Substitutions in a minibinder against a GspE N-terminal domain

The target was a type II secretion system protein GspE N-terminal domain-containing protein from unclassified Candidatus Omnitrophota.

Target sequence: MVADSGIFVNKKGRLGEILLNRKMVVRKQLSRALNIQKKDKRFIGEILTTLGFVSEKDVVAALSAQCKLPYIAIDQYDIKQEVLNIIPRQIAFKYCVVPLDCVGNILSIAMSNPLDFSVLQELKQDTSCEIVPFISTRMEIDHALNNLYGGN

Starting binder: QDQIERALKIIRELKKALERLMEINDKPENARRFLDFFDAMEELVKGEDEEDDGDDEKDQMQRYMKRNLKRSPKQFLLAIVRVYIRIIQQ

Computed backbone of the complex, before any changes:
Amino acid sequence: MVADSGIFVNKKGRLGEILLNRKMVVRKQLSRALNIQKKDKRFIGEILTTLGFVSEKDVVAALSAQCKLPYIAIDQYDIKQEVLNIIPRQIAFKYCVVPLDCVGNILSIAMSNPLDFSVLQELKQDTSCEIVPFISTRMEIDHALNNLYGGN
Amino acid sequence: QDQIERALKIIRELKKALERLMEINDKPENARRFLDFFDAMEELVKGEDEEDDGDDEKDQMQRYMKRNLKRSPKQFLLAIVRVYIRIIQQ
Repeated sequence: MVADSGIFVNKKGRLGEILLNRKMVVRKQLSRALNIQKKDKRFIGEILTTLGFVSEKDVVAALSAQCKLPYIAIDQYDIKQEVLNIIPRQIAFKYCVVPLDCVGNILSIAMSNPLDFSVLQELKQDTSCEIVPFISTRMEIDHALNNLYGGN
Repeated sequence: QDQIERALKIIRELKKALERLMEINDKPENARRFLDFFDAMEELVKGEDEEDDGDDEKDQMQRYMKRNLKRSPKQFLLAIVRVYIRIIQQ
């Protein structure tokens, strides 16, 4: 067990360790992506996919297996307006989340980085709901946000 | 303990329903993903509480899921299943 820069970068570097453990990337590829991340504050999964080292499906599979969260293809789901209204546009774009459904006090959402647990805590405070996270690709979330909230 | 057994019963019933849907469904990919998820939830609920480090991000999400499965298993699981069922029904 050797402490390297990937372990001590920050909480958001943990996807890299998951991908290494699942042999979806090698250490050289991860190190290159982490160096880029120092200048470009994108989620490491986005950097790795842009570099061609993993696919978005690989990132989703790794996160789903590790976090025990289900994947959802957002475009297959018809989101009712009353559910969409629970998370205002500014909040949805700020956290990169899409509300899917609400049953009683339980709000189901799609997010691309469930390792950022603070987003769930802030959403609980903002909505007063218990949050059920589903995983979607960043591309799916961006597309949904623009279609559902950005009609102008 | 009683909440754990209740959660396991609900998980197993949902798994049986999804397995049946996979047998008759032309596109069982979503059902398979949810079966994998329910298998993971069953293992999470059966597992003993491990040492609580509190600070690991991946463990935070698993502890969150386990806590909700223990506290309100029916409501939590039905919310998840409702999302899945609406996809299948389109």

Every structure and outcome here was computed, and none was measured.

We began with p.Glu57Gln/p.Arg71Met. In the binder's third helix, Glu57 rested on target Leu115, while Arg71 had no steady partner. The mutant ranked worse than the starting design, which remained the incumbent. The binder shifted, bringing Gln57 to target Lys11 and Met71 to target Ile106, Glu130 and Val132. Contacts lost elsewhere may have outweighed these gains, though neither substitution could be blamed alone.

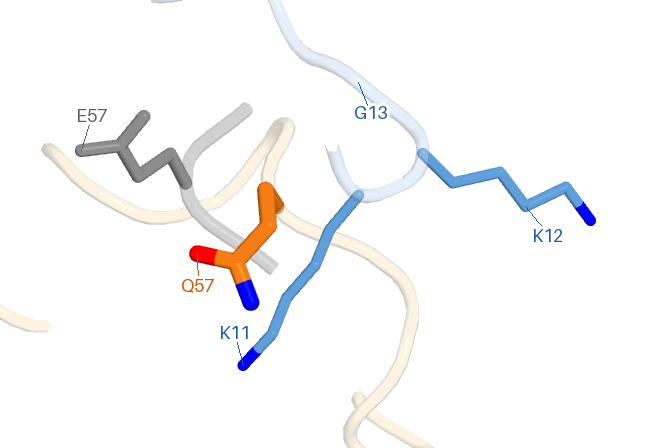
Binder p.Glu57Gln near target Lys11, Lys12 and Gly13, with the old binder laid onto the new pose, the old side chain gray, the new one orange and target residues blue. Here and below, any dashes link polar atoms that lie close in one sampled model; a bond that most other predictions lack is treated as absent in the text.

Next came p.Ile87Ser, in the binder's fourth helix, where isoleucine lay against target Ile72 and Tyr77. The ranking hardly moved, and the incumbent stayed. Serine kept only the Ile72 contact, suggesting that bulk here contributed little.

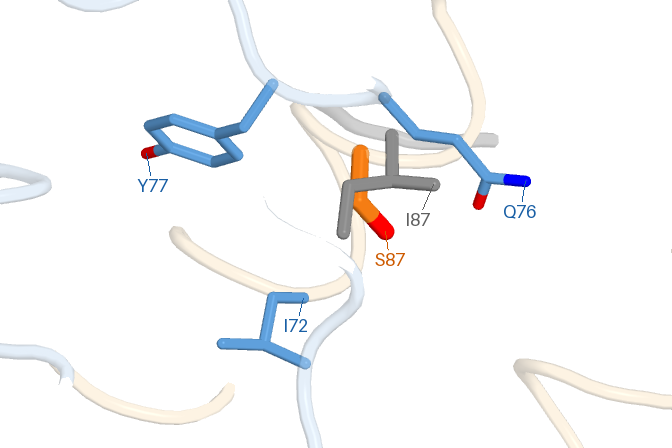
Binder p.Ile87Ser with target Ile72, Gln76 and Tyr77.

With p.Asp56Thr, a binder loop gave up the aspartate that formed a salt bridge to target Arg14. This was a far poorer predicted binder and was dropped. No reliable placement on the target emerged. Losing the charge may have mattered, as may forcing a branched side chain into the loop.

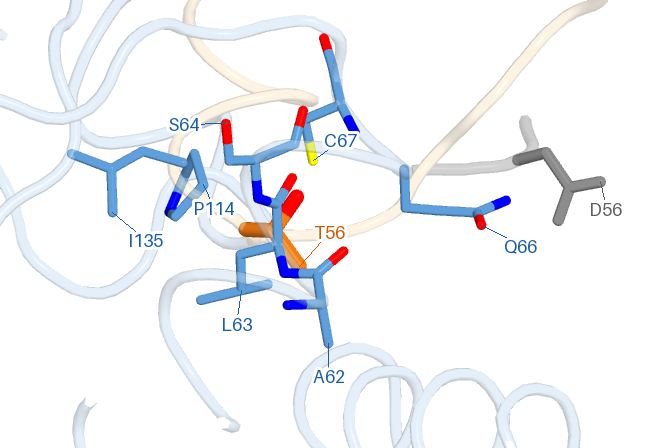
Binder p.Asp56Thr, laid onto the earlier design's pose, near target Gln66, Cys67 and Pro114.

In the fourth helix, p.Val83Ser replaced a binder valine nestled against target Tyr77 and Phe134. The modelled interface deteriorated sharply, so valine stayed. The mutant could not be positioned with confidence, probably because a small polar group was a poor match for those aromatic rings.

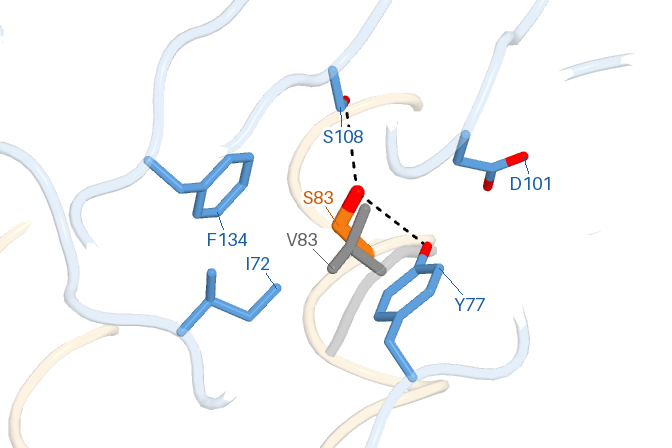
Binder p.Val83Ser with target Ile72, Tyr77 and Phe134.

The substitution p.Lys58Gly removed a third-helix side chain that leaned on target Gln66. The mutant ranked better and became the incumbent. Glycine only grazed target Gln66, Cys67 and Leu115, while binder Phe76 gained a contact with target Ile106. Removing the long lysine perhaps let the binder settle more comfortably.

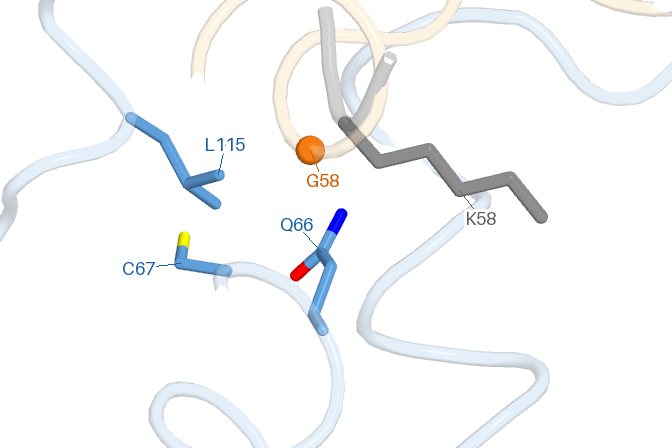
Binder p.Lys58Gly with target Gln66, Cys67 and Leu115.

Then came p.Arg82Met. This fourth-helix arginine paired with target Asp101 and lay across target Val103. By the score the mutant was inferior, and it was set aside. Methionine preserved the Val103 contact but could form no salt bridge, which suggested that the charge was useful.

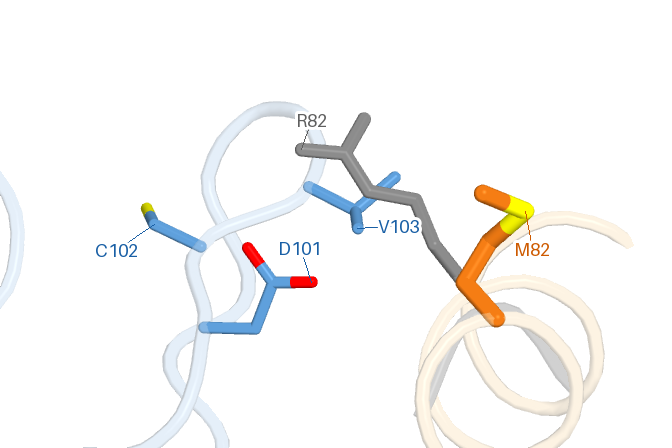
Binder p.Arg82Met with target Asp101, Cys102 and Val103.

In p.Arg33Gln/p.Asn68Gln, the old binder residues were Arg33, resting on target Tyr71 from the second helix, and Asn68, just brushing target Glu130 from the third. The modelled interface improved, and both substitutions were carried forward. Gln33 touched target Pro70 and Tyr71 and hydrogen-bonded to the Tyr71 backbone. Gln68, a carbon longer than asparagine, reached target Glu130 with a hydrogen bond. Either bond may have helped, but their effects were not separated.

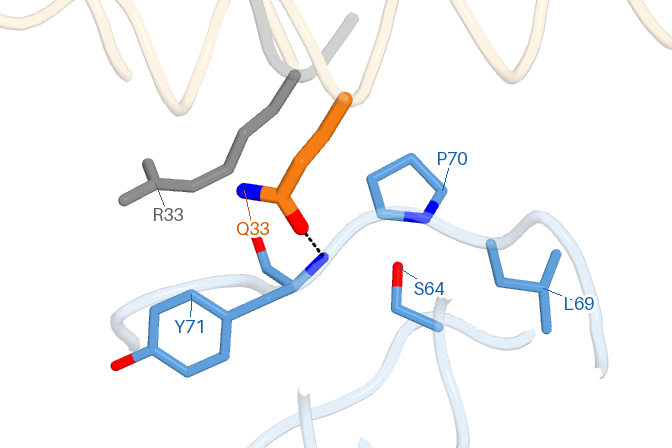
Binder p.Arg33Gln with target Ser64, Leu69, Pro70 and Tyr71.

We returned to binder Ile87, still against target Ile72 and Tyr77, with p.Ile87Tyr. The mutant ranked about level with the incumbent and was not adopted. Tyrosine kept those neighbors and added a hydrogen bond to the backbone of target Ala73. Since shrinking and enlarging the residue both made little difference, this position seemed permissive.

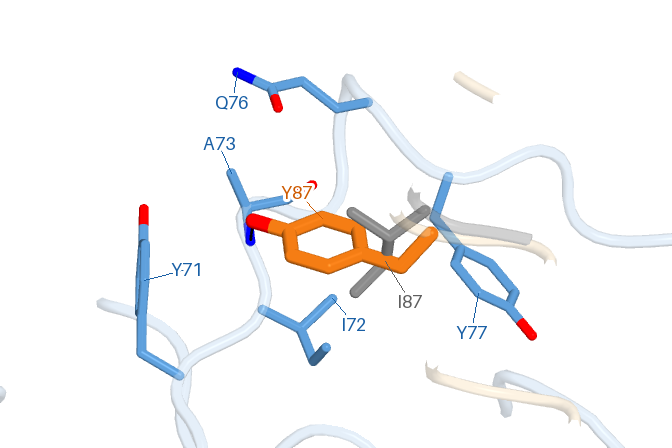
Binder p.Ile87Tyr with target Ile72, Ala73 and Tyr77.

In the third helix, p.Gln62Ala shortened a binder side chain that lay against target Lys68. Predicted binding was essentially unchanged, and glutamine remained. Alanine had no lasting contact with the target, so the Lys68 contact was apparently dispensable in this design.

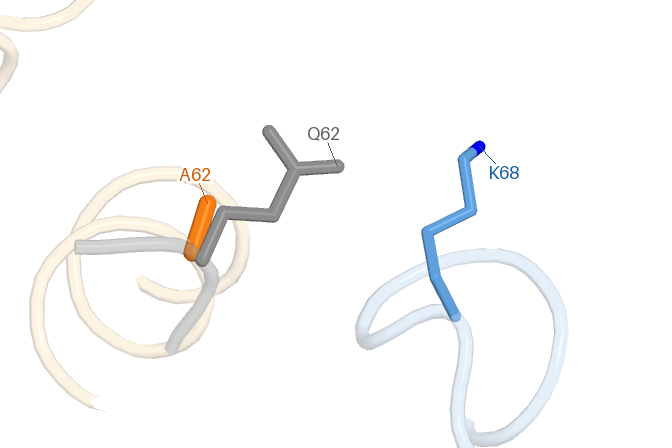
Binder p.Gln62Ala with target Lys68.

The next mutant was p.Phe34Gln/p.Arg82Phe. Binder Phe34, in the second helix, sat against target Pro70, Ile72 and Phe134, and binder Arg82 still engaged target Asp101 and Val103. It was expected to be a much weaker binder and was discarded. Gln34 had no steady partner, Phe82 kept only Val103, and binder Gln33 lost its hold on target Pro70 and Tyr71. Giving up both hydrophobic packing and a salt bridge probably explained the fall, in unknown proportions.

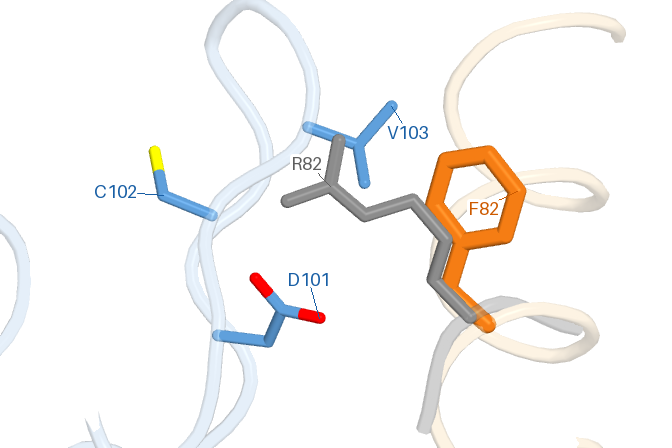
Binder p.Arg82Phe with target Asp101, Cys102 and Val103.

Both substitutions in p.Gln60Leu/p.Arg71Phe lay in the third helix. Binder Gln60 touched target Phe117, and binder Arg71 now formed a salt bridge to target Glu130, close to the like charge of target Lys124. The mutant ranked worse, leaving the incumbent in place. Leu60 scarcely reached Phe117, and Phe71 found no stable partner, so the added hydrophobic surface seemed to go unused.

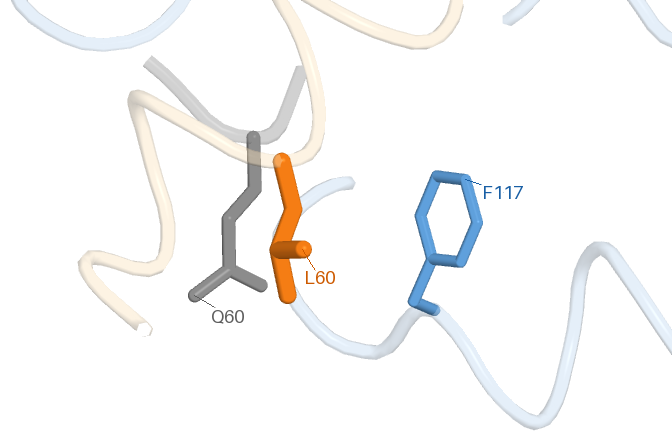
Binder p.Gln60Leu with target Phe117.

With p.Phe76Tyr, a hydroxyl was added to a fourth-helix ring that rested on target Val132. The result was a poorer predicted binder, and phenylalanine was retained. Tyrosine touched target Ile106 as well as Val132, but binder Gln33 and Phe34 lost contact with target Pro70. The hydroxyl may have suited this nonpolar patch poorly and nudged the binder aside.

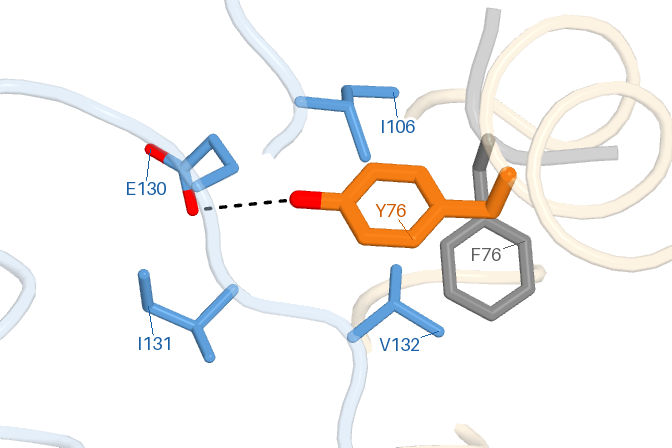
Binder p.Phe76Tyr with target Ile106, Glu130, Ile131 and Val132.

Two fourth-helix residues grew in p.Ala79Val/p.Val83Leu. Binder Ala79 touched target Val103 and Ile106, and binder Val83 touched target Phe134. By the score this was roughly a tie, and the incumbent stood. Both new side chains kept the same partners, although binder Phe34 and Ile80 lost Phe134. Set beside the serine mutant, this suggested that nonpolar character mattered more at position 83 than exact size.

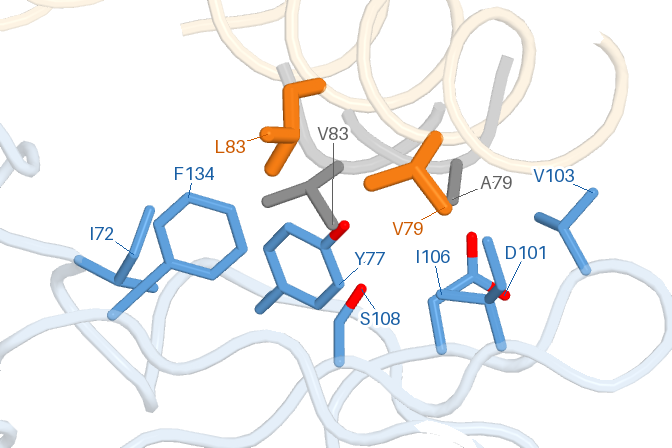
Binder p.Ala79Val/p.Val83Leu with target Tyr77, Val103, Ile106 and Phe134.

Next, p.Arg71Asn altered only the binder arginine lying near target Glu130 and Lys124. The ranking was much the same, so arginine stayed. Asparagine made no persistent contact. Repulsion from Lys124 may have offset the salt bridge, and losing arginine seemed insufficient to explain the earlier double mutants at this position.

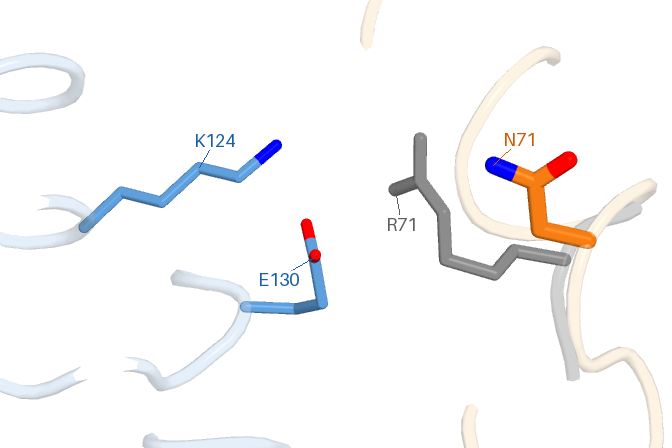
Binder p.Arg71Asn with target Lys124 and Glu130.

In the second helix, p.Phe37Leu replaced a binder ring that lay on target Pro70. The mutant was superior by the score and took over as incumbent. Leucine kept that contact, while binder Asn30 gained a hydrogen bond to the backbone of target Tyr71, and binder Gln33 gained one to target Ser64. The smaller side chain plausibly let this helix sit more favorably.

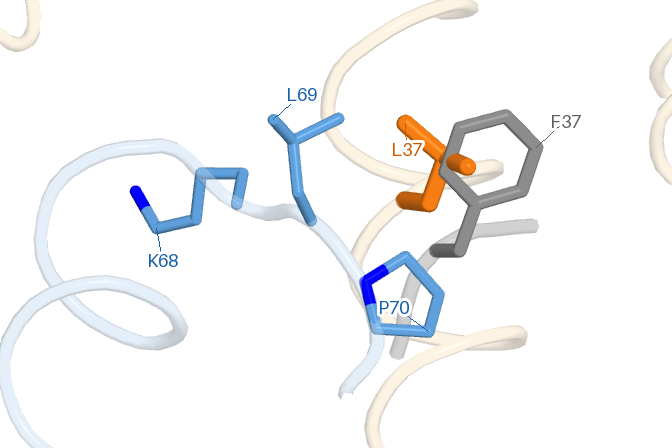
Binder p.Phe37Leu with target Lys68, Leu69 and Pro70.

We then saw p.Glu57Pro, near the start of the third helix, where binder Glu57 still touched target Leu115. The modelled interface deteriorated greatly, and glutamate was kept. Proline also touched Leu115, but hydrogen bonds from binder Asn30, Gln33 and Gln62 to the target disappeared. Its rigid ring may have altered the helix's approach, and the lost negative charge could also have counted, as with glutamine earlier.

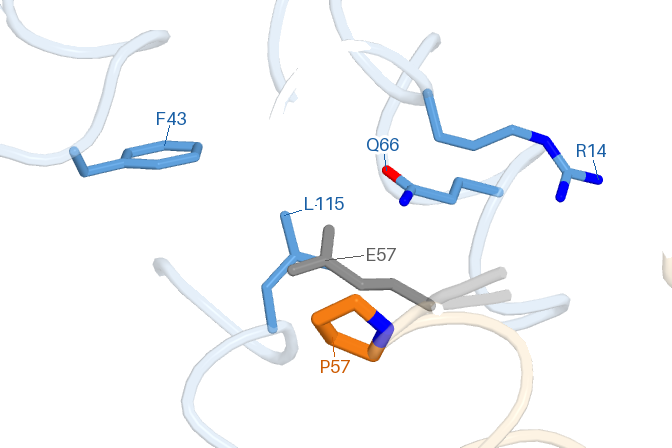
Binder p.Glu57Pro with target Arg14, Gln66 and Leu115.

In p.Gln62Ile, the binder glutamine being replaced now hydrogen-bonded to the backbone of target Cys67. The mutant ranked far worse and was rejected. Isoleucine could not make that bond and only skimmed target Lys68, while binder Asn30 lost its bond to target Tyr71. Because alanine had been tolerated earlier, either the Cys67 bond had since become valuable or the branched side chain fitted badly.

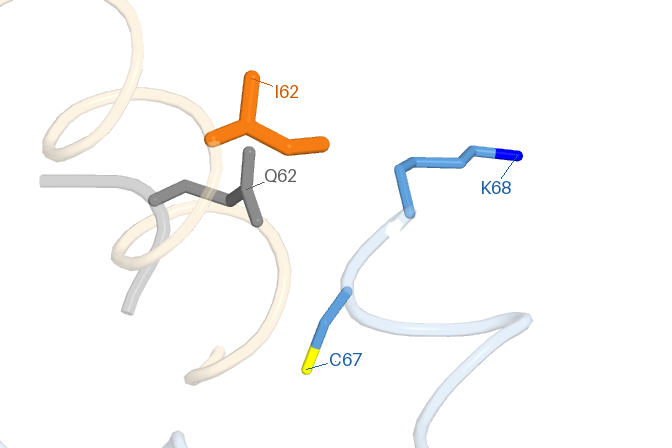
Binder p.Gln62Ile with target Cys67 and Lys68.

The best design overall was p.Arg33Gln/p.Phe37Leu/p.Lys58Gly/p.Asn68Gln. It ranked far better than the start, with a confidently predicted interface.

Final binder: QDQIERALKIIRELKKALERLMEINDKPENARQFLDLFDAMEELVKGEDEEDDGDDEGDQMQRYMKRQLKRSPKQFLLAIVRVYIRIIQQ

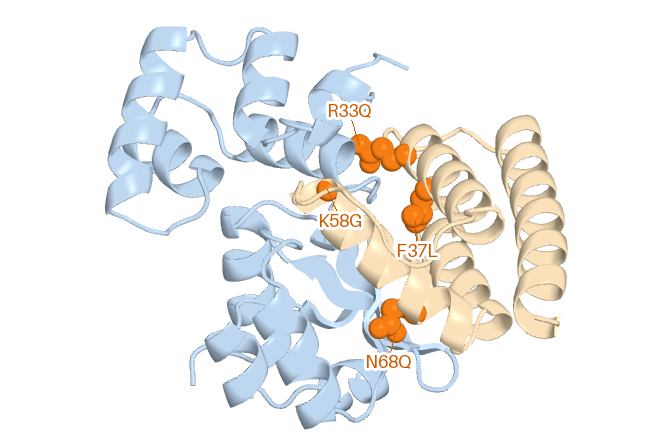
The final complex, with the target pale blue, the binder pale orange and side chains differing from the start as orange spheres.

So what did this target want? The predictions favored nonpolar side chains over its hydrophobic surface: binder Phe34 and Leu37 on target Pro70, binder Phe76 on target Val132, and valine or possibly leucine at binder position 83 against target Phe134. Binder Met61, Tyr64, Met65 and Ile80 also covered this surface, though they were never varied.

Around that core, the predictions favored binder Arg82 opposite target Asp101, a salt bridge that the untested binder Arg86 also made. They favored glycine over lysine at binder position 58, and glutamines at 33, 62 and 68 that could hydrogen-bond to target Tyr71, Cys67 and Glu130, respectively, with 33 and 68 supported only as a pair. Binder Asp56 was preferred to threonine, although it ended up against target Gly13 without its original salt bridge.

Binder position 87 appeared tolerant, and 71 accepted asparagine. The things to avoid, by these predictions, were a hydroxyl at binder position 76 or 83, a nonpolar replacement for Arg82, threonine at 56, proline at 57 and isoleucine at 62.